# Substitutions in a nanobody against a grass HMA domain protein

## The starting design

The target was an HMA domain-containing protein from the grass family, Poaceae, and the sequence may represent only one domain. The binder was a nanobody, numbered here sequentially rather than by an antibody scheme.

Target: MDYRQFYCMTLRMSIDCNGCYQKIRRALLQMQELESHLIDRKHGRVSVWGAFSPQDVAIKIRKRTNRRVEILELREAAGPGGGDEQGAGGGQMPPN

Starting nanobody: EVQLVESGGGLVQAGGSLRLSCVASGITIEDRFMAWYRQPPGNERDWVATIPDKRGFYADSVKGRFTVSRDNAKNTLYLQMNSLEPEDTATYYCWDFLEDIWGQGTLVTVSS

Computed backbone of the complex, before any changes:
């Protein structure tokens, strides 16, 4: 049984047309390391959740969409097939 | 300010059902990932379910018995818990991934 660390990562991306939205959506759906995603077109944010390397995923999205990507937030999370044993007690969460 | 308030917990016999609610203020739950966690007495907090958009994802121990959903108009996250077992006894928390905010929790006690 593999113990894997899931992340939730939110990226700022410019999503100002339906074609841009579809290109981003298509790129995310092809990334098997992502369990799910959310594209918030109104605020220009893309959130991804899965067991992944955050920098590698950010780079992959940049390359596949040819669009600027800025990491806004990155948080440890739990997901299928693994436990987040450090999400509350032992995690390295920021203060506040 | 951002606030999450859980409710709906209580004492229930094994095999029973409960629906938990998490009312959010200061954020709009539609725009973000939301999750349920639980902390059994004397144990660490465990993941229960996550709802990234409309589809729920579940820990193996609750899959098929629990359903996470949201009502965007009421800004409320739900957890429908069916076929409850004594091992489901815990304080249940909702969590907002983006703000890293937890509620105060609601206690669920399942008696055999």
């Amino acid at each position: 049984m593999d113990y894997r660390q899931f992340y939730c990562m939110t990226l700022r991306m410019s999503i100002d047309c339906n074609g841009c939205y579809q290109k981003i959506r298509r790129a995310l759906l092809q990334m098997q390391e992502l369990e799910s995603h959310l594209i918030d077109r109104k605020h220009g944010r893309v959130s991804v959740w899965g067991a992944f390397s955050p920098q590698d995923v950010a780079i992959k999205i940049r390359k596949r969409t040819n669009r600027r990507v800025e990491i806004l937030e990155l948080r440890e999370a739990a997901g299928p097939g693994g436990g987040d044993e450090q999400g509350a007690g032992g995690g390295q969460m920021p203060p506040n | 300010e951002v606030q999450l308030v859980e409710s709906g917990g209580g004492l229930v016999q094994a095999g029973g059902s409960l629906r938990l609610s998490c009312v959010a203020s200061g954020i709009t739950i539609e725009d973000r990932f939301m999750a349920w966690y639980r902390q059994p007495p004397g144990n660490e907090r465990d993941w229960v379910a996550t709802i990234p958009d409309k589809r729920g994802f579940y820990a193996d121990s609750v899959k098929g018995r629990f359903t996470v959903s949201r009502d965007n108009a009421k800004n409320t996250l739900y957890l429908q818990m069916n076929s409850l077992e004594p091992e489901d006894t815990a304080t249940y928390y909702c969590w907002d991934f983006l703000e890293d905010i937890w509620g105060q929790g609601t206690l669920v006690t399942v008696s055999s």

All structures and binding changes were computed, and none was confirmed by measurement.

The nanobody lay across the target's β-strands. Its CDR1 and CDR2 covered the region around target Leu38 and Trp49, while CDR3 met target Cys8, Thr10, Arg75 and Ala77. Framework Tyr37 and Trp47 touched the target loop beginning at Ala78. Each mutant was compared with the parent sequence, meaning the best design up to that point.

## Phe33→Met

Predicted binding after Phe33→Met deteriorated sharply. The CDR1 ring had packed against target Cys8, His37, Leu38, Ser47, Val48 and Trp49. With flexible methionine, no reliable pose emerged, so the cause remained unclear.

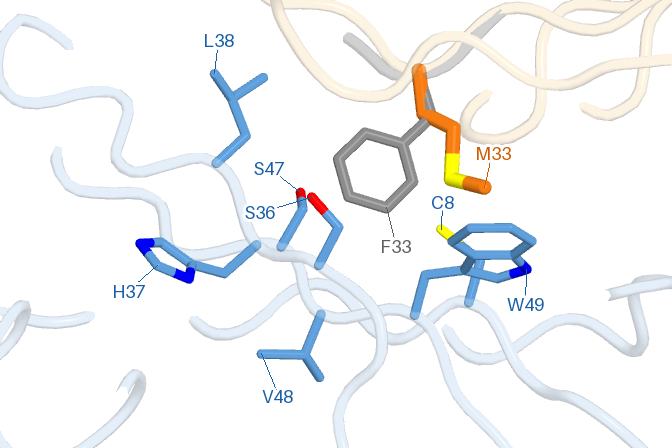
Phe33→Met overlaid on the parent pose, with the old side chain gray, the new one orange and target residues, including Leu38 and Trp49, blue. In every panel, a dashed line is a polar contact in that particular model; the text goes by what most predictions agree on, which may be fewer bonds.

## Phe57→Met

Phe57→Met was expected to weaken the complex greatly. This CDR2 residue had rested on target Ser36 and Trp49, and the mutant could not be placed with confidence. A flat ring may suit the tryptophan surface better than a flexible chain.

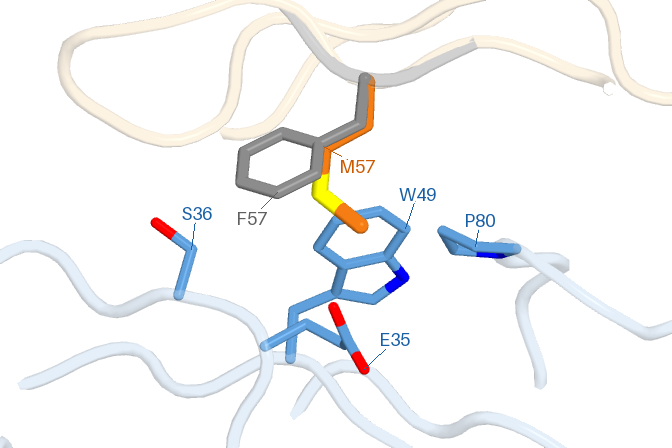
Phe57→Met overlaid on the parent pose, near target Ser36 and Trp49.

## Glu30→Arg

Introducing Glu30→Arg gave a steep decline in predicted binding. The CDR1 glutamate had only grazed target Leu38, yet reversing its charge left the binding mode uncertain. So slight a contact did not explain the result.

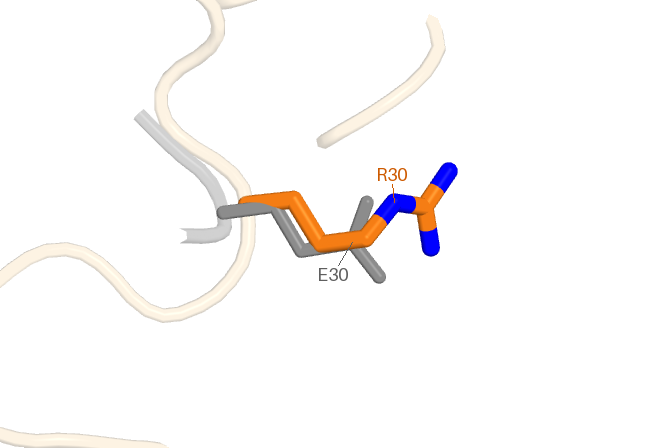
Glu30→Arg overlaid on the parent pose, with no target residue close enough to draw.

## Leu98→Ala

After Leu98→Ala, the nanobody likely bound far more loosely. In CDR3, leucine had packed on target Thr10 and made a backbone hydrogen bond to target Arg75. The mutant had no dependable pose. Alanine retains the backbone groups, so lost side-chain packing was the more plausible cause.

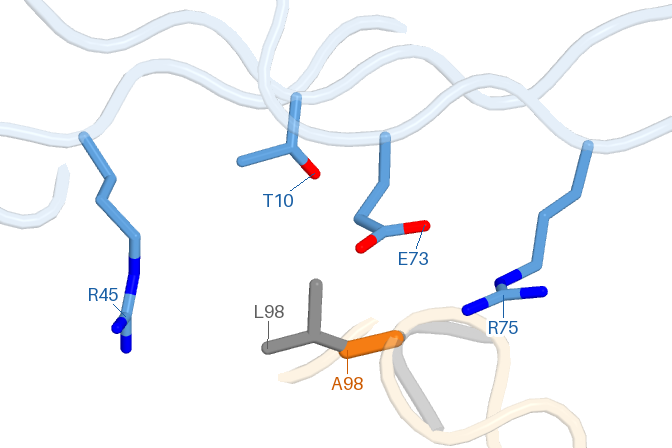
Leu98→Ala overlaid on the parent pose, near target Thr10 and Arg75.

## Glu99→Asp

Modelled binding after Glu99→Asp improved. Both acids at this CDR3 position merely brushed target Arg75, but binder Trp95 now packed on that arginine and binder Leu98 reached target Arg45. The shorter side chain may have let the loop settle differently. This mutant became the parent sequence.

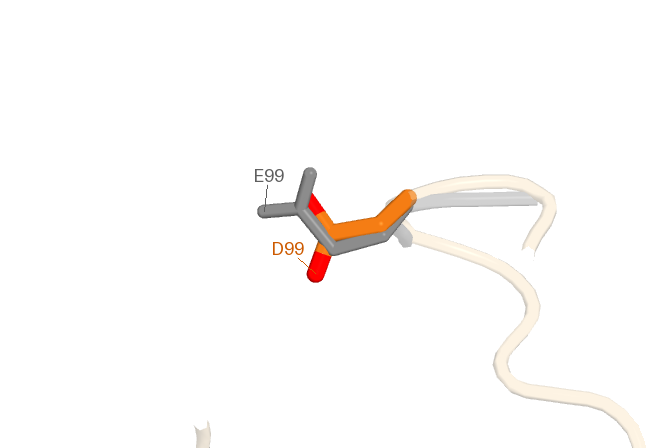
Glu99→Asp with the old binder overlaid on the new pose, and no target residue close enough to draw.

## Asp53→Glu

Asp53→Glu was expected to strengthen the complex. Both CDR2 residues packed on target Leu38, and glutamate's extra methylene perhaps offered the leucine more nonpolar surface. Binder Asp31 also gained a salt bridge to target Arg45. The substitution was carried forward.

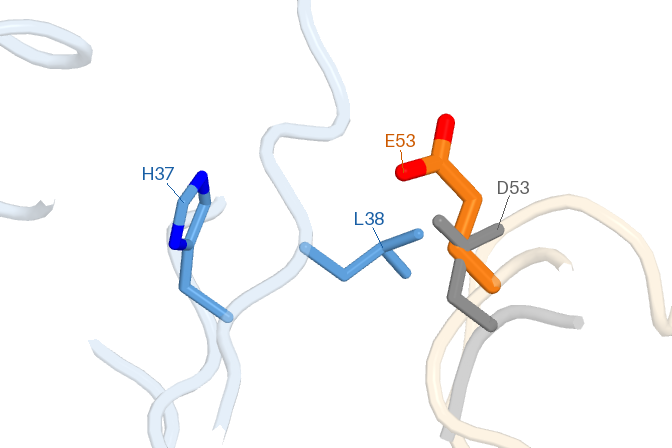
Asp53→Glu beside target His37 and Leu38.

## Phe33→Met with Glu53 and Asp99

Introducing Phe33→Met into this parent sequence improved predicted binding. Methionine touched the same target residues as the ring, although the bridge from binder Asp31 to target Arg45 disappeared. The contacts did not explain the gain, but the contrast with the first mutant suggested that position 33 depended on its sequence background. Met33 was kept.

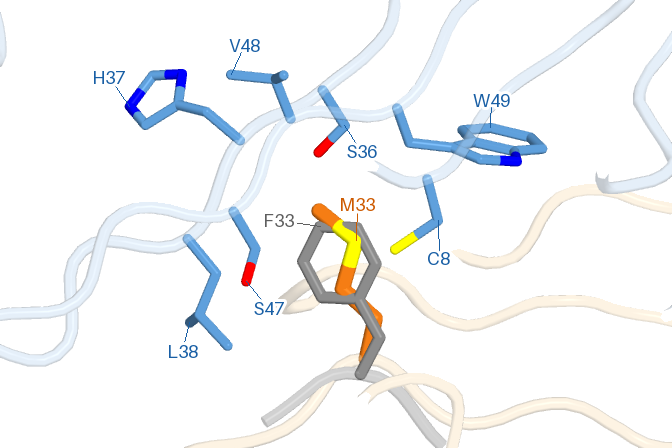
Phe33→Met among target Cys8, His37, Leu38, Ser47, Val48 and Trp49.

## Asp100→Glu

After Asp100→Glu, the nanobody likely bound much more weakly. The CDR3 aspartate had packed against target Arg75, formed a salt bridge with it and hydrogen-bonded to the backbone of target Gly91. Glutamate preserved the charge but gave no trustworthy pose, suggesting that the carboxylate's position mattered.

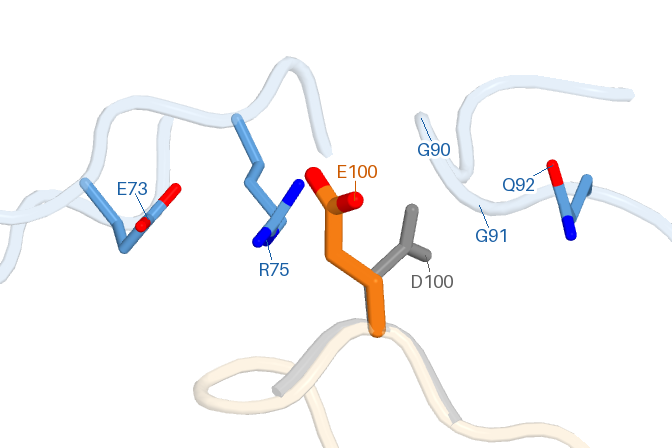
Asp100→Glu overlaid on the parent pose, near target Arg75 and Gly91.

## Leu98→Trp

Computed binding after Leu98→Trp deteriorated severely. Leucine had been packing on target Thr10, Arg45 and Glu73, with its backbone bonded to target Arg75. The bulky indole left the complex unresolved. Together with the alanine mutant, this suggested a space suited to a medium-sized side chain.

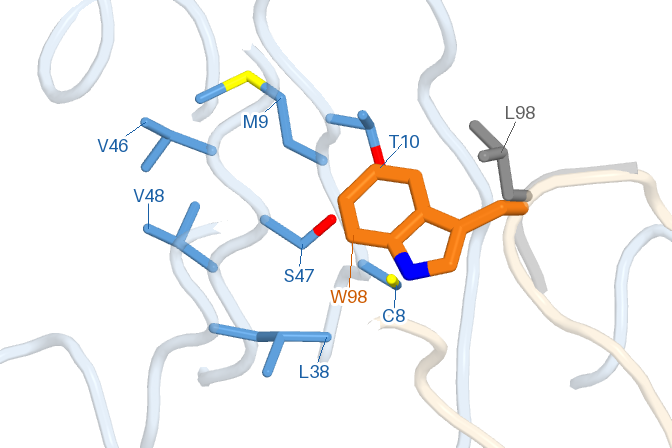
Leu98→Trp overlaid on the parent pose, near target Cys8, Thr10 and Ser47.

## Glu30→Ser

Glu30→Ser was expected to strengthen the complex. Serine, like glutamate, hardly reached target Leu38. Binder Asp31 recovered its salt bridge to target Arg45, while binder Met33 lost contact with Leu38. A small, neutral residue may have helped indirectly by adjusting CDR1. Ser30 joined the parent sequence.

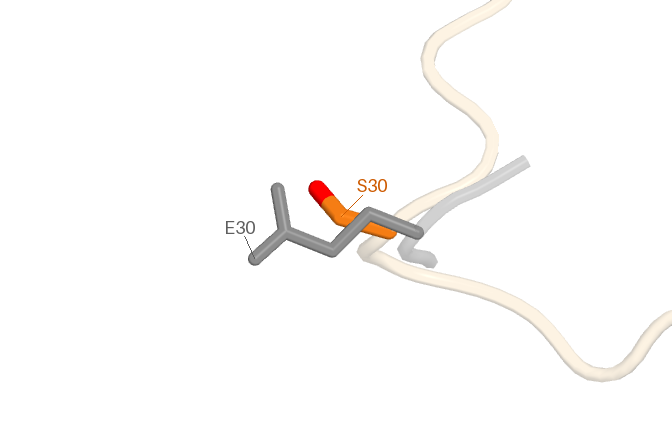
Glu30→Ser, with no target residue close enough to draw.

## Phe97→Gln

Introducing Phe97→Gln brought a large decline in predicted binding. The CDR3 ring had packed on target Cys8 and Ala77, and its backbone had hydrogen-bonded to target Arg75. No convincing pose was found with glutamine, whose polar amide probably suited those small, nonpolar neighbours poorly.

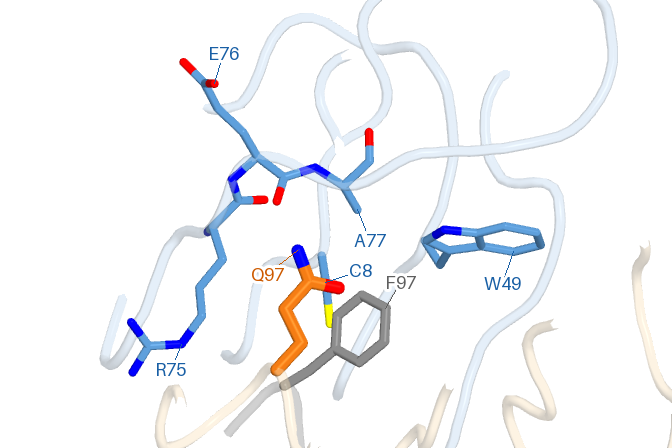
Phe97→Gln overlaid on the parent pose, near target Cys8, Arg75 and Ala77.

## Met33→Phe

After Met33→Phe, the nanobody likely bound far more loosely. The restored ring kept methionine's contacts and added target Leu38. Elsewhere, framework Arg45 and Tyr93 lost target Met93, and framework Trp102 lost target Pro94. In this background, the ring may have shifted the binder at the expense of contacts with the target's tail.

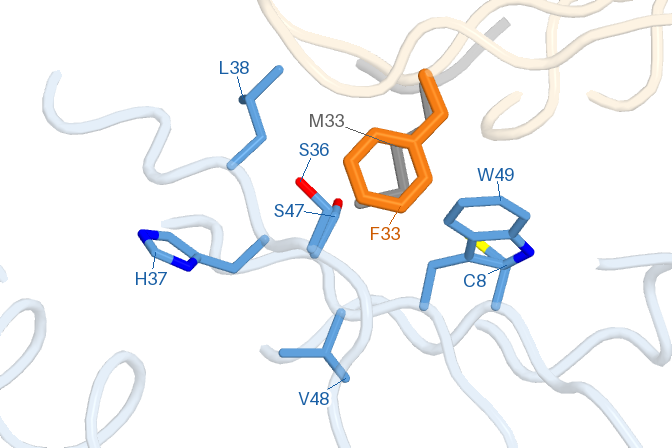
Met33→Phe among target Cys8, Leu38, Ser47 and Trp49.

## Asp31→Thr

Predicted binding after Asp31→Thr deteriorated greatly. Threonine still packed on target Asp40 and removed the like-charge pairing with it, but gave up the salt bridge to target Arg45. Binder Met33 regained target Leu38, while binder Tyr93 lost target Met93. Here the attraction to arginine apparently outweighed the nearby repulsion.

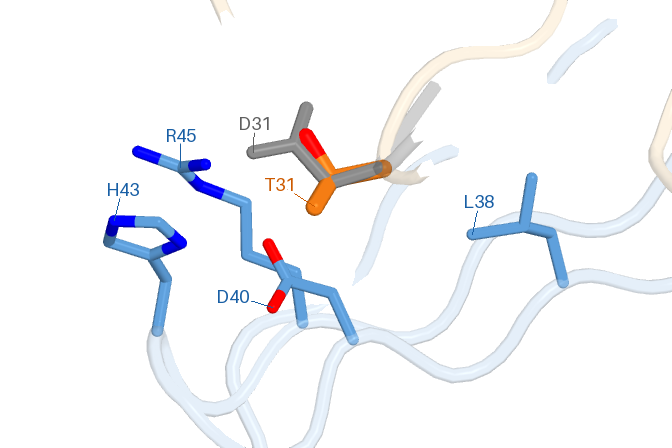
Asp31→Thr near target Asp40 and Arg45.

## Phe97→Tyr

Phe97→Tyr was expected to weaken the complex substantially. Tyrosine retained the ring that had met target Cys8 and Ala77, yet its pose was uncertain. The added hydroxyl may have lacked room or a partner. As with glutamine, a polar group seemed poorly tolerated.

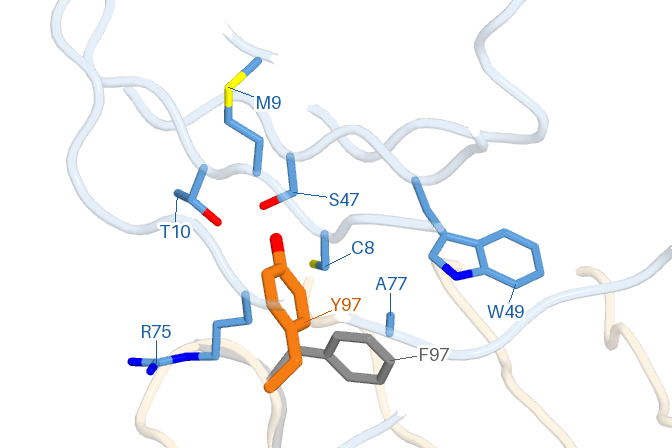
Phe97→Tyr overlaid on the parent pose, near target Cys8, Thr10 and Ala77.

## Asp100→Glu with Ser30

Introducing Asp100→Glu into this parent sequence caused a steep decline in modelled binding, again without a reliable pose. Aspartate now had its packing and salt bridge with target Arg75 but no bond to target Gly91, which pointed to the arginine pairing as the sensitive feature.

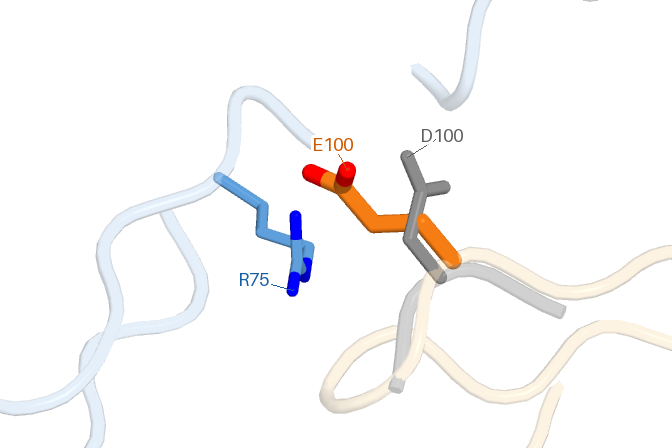
Asp100→Glu overlaid on the parent pose, beside target Arg75.

## Phe57→Met in the updated parent

After Phe57→Met, the nanobody likely bound much less tightly. The ring had by now added target Pro80 to its contacts with Ser36 and Trp49. Methionine again yielded no credible placement, consistent with a preference for an aromatic face in both backgrounds.

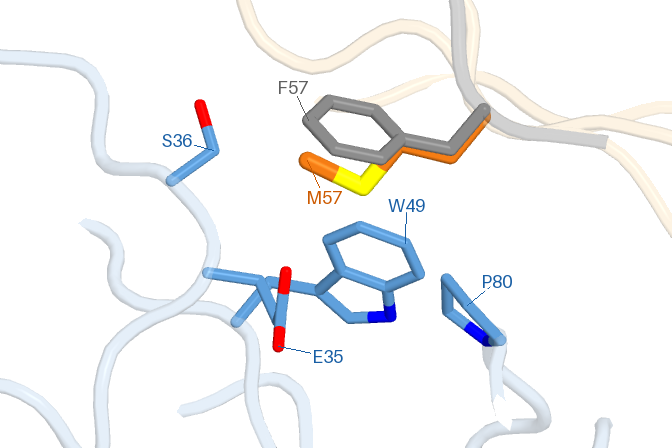
Phe57→Met overlaid on the parent pose, near target Ser36, Trp49 and Pro80.

## Glu53→Gly

Computed binding after Glu53→Gly deteriorated sharply, and the pose became uncertain. Glycine had no side chain to lay against target Leu38 and may also have loosened CDR2. The ordering of glutamate, aspartate and glycine fitted a benefit from side-chain reach.

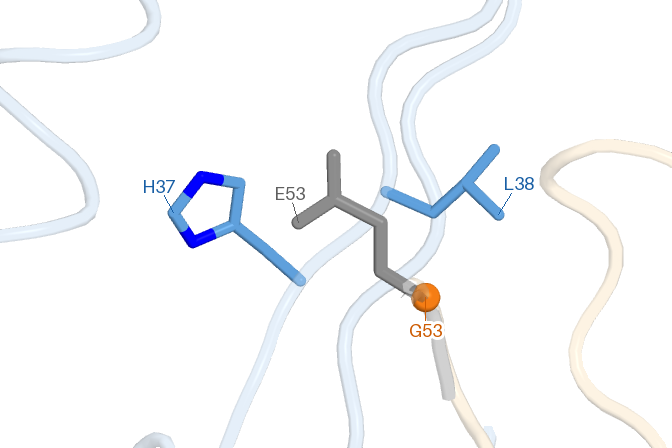
Glu53→Gly overlaid on the parent pose, near target His37 and Leu38.

## Asp100→Leu

Asp100→Leu was expected to weaken the complex greatly. Leucine resembles aspartate in shape but cannot form its salt bridge with target Arg75, and the mutant could not be confidently positioned. Taken with the glutamate mutants, this implied that both charge and length mattered.

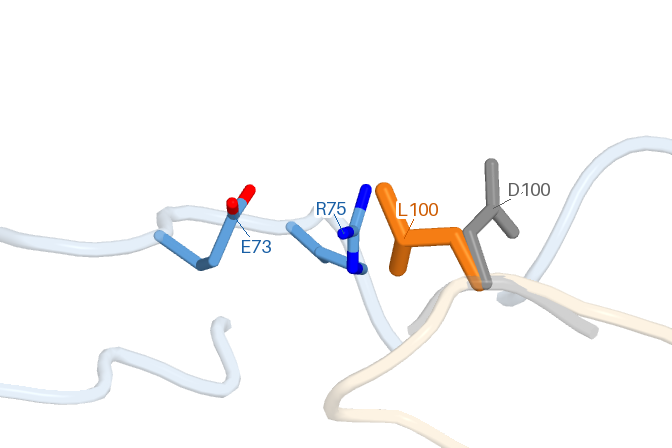
Asp100→Leu overlaid on the parent pose, near target Glu73 and Arg75.

## Ser30→Asp

Introducing Ser30→Asp gave a large decline in predicted binding, with no dependable pose. Serine had scarcely contacted target Leu38, so direct contacts offered no explanation. It had, however, outperformed both acids, and arginine had also fared badly, hinting that this position preferred no charge.

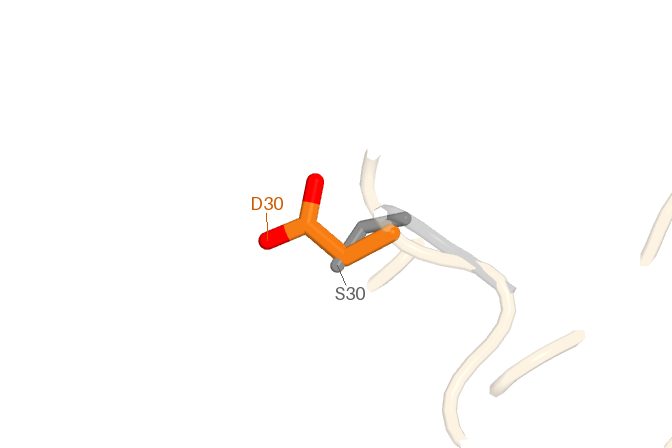
Ser30→Asp overlaid on the parent pose, with no target residue close enough to draw.

## The final design

The best design carried Glu30→Ser, Phe33→Met, Asp53→Glu and Glu99→Asp. Its interface was modelled with confidence, and its predicted binding was far better than that of the starting nanobody.

Final nanobody: EVQLVESGGGLVQAGGSLRLSCVASGITISDRMMAWYRQPPGNERDWVATIPEKRGFYADSVKGRFTVSRDNAKNTLYLQMNSLEPEDTATYYCWDFLDDIWGQGTLVTVSS

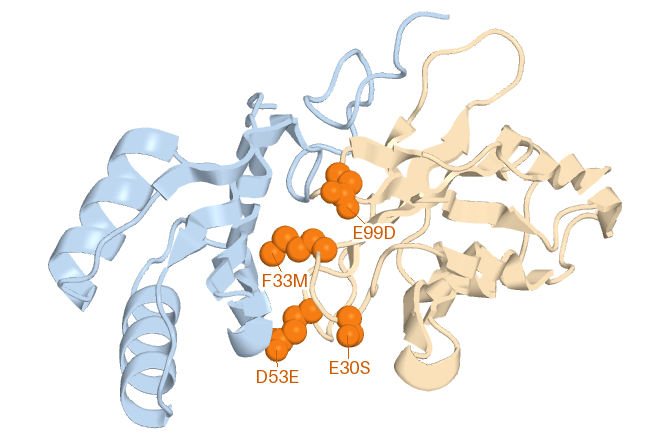
The final complex, with the target pale blue, the binder pale orange and the substituted side chains as orange spheres.

## What the predictions favored for this target

On the target's strands, the predictions favored fitted nonpolar packing: binder Phe57 against target Trp49, binder Phe97 against target Cys8 and Ala77, and binder Leu98 against target Thr10. Methionine was preferred at binder position 33, but only in backgrounds containing Glu53 and Asp99.

The target's arginines were well served by aspartates, with binder Asp100 pairing with Arg75 and binder Asp31 with Arg45. Binder Glu53 supplied reach toward target Leu38, while Ser30 and Asp99 seemed to help indirectly. Framework contacts with the target's tail completed the interface, although those residues were never substituted.

The predictions argued against removing the ring at binder position 57, adding polarity at 97, greatly shrinking or enlarging 98, and lengthening or neutralizing Asp100. They also disfavored threonine at 31, glycine at 53 and a charged side chain at 30.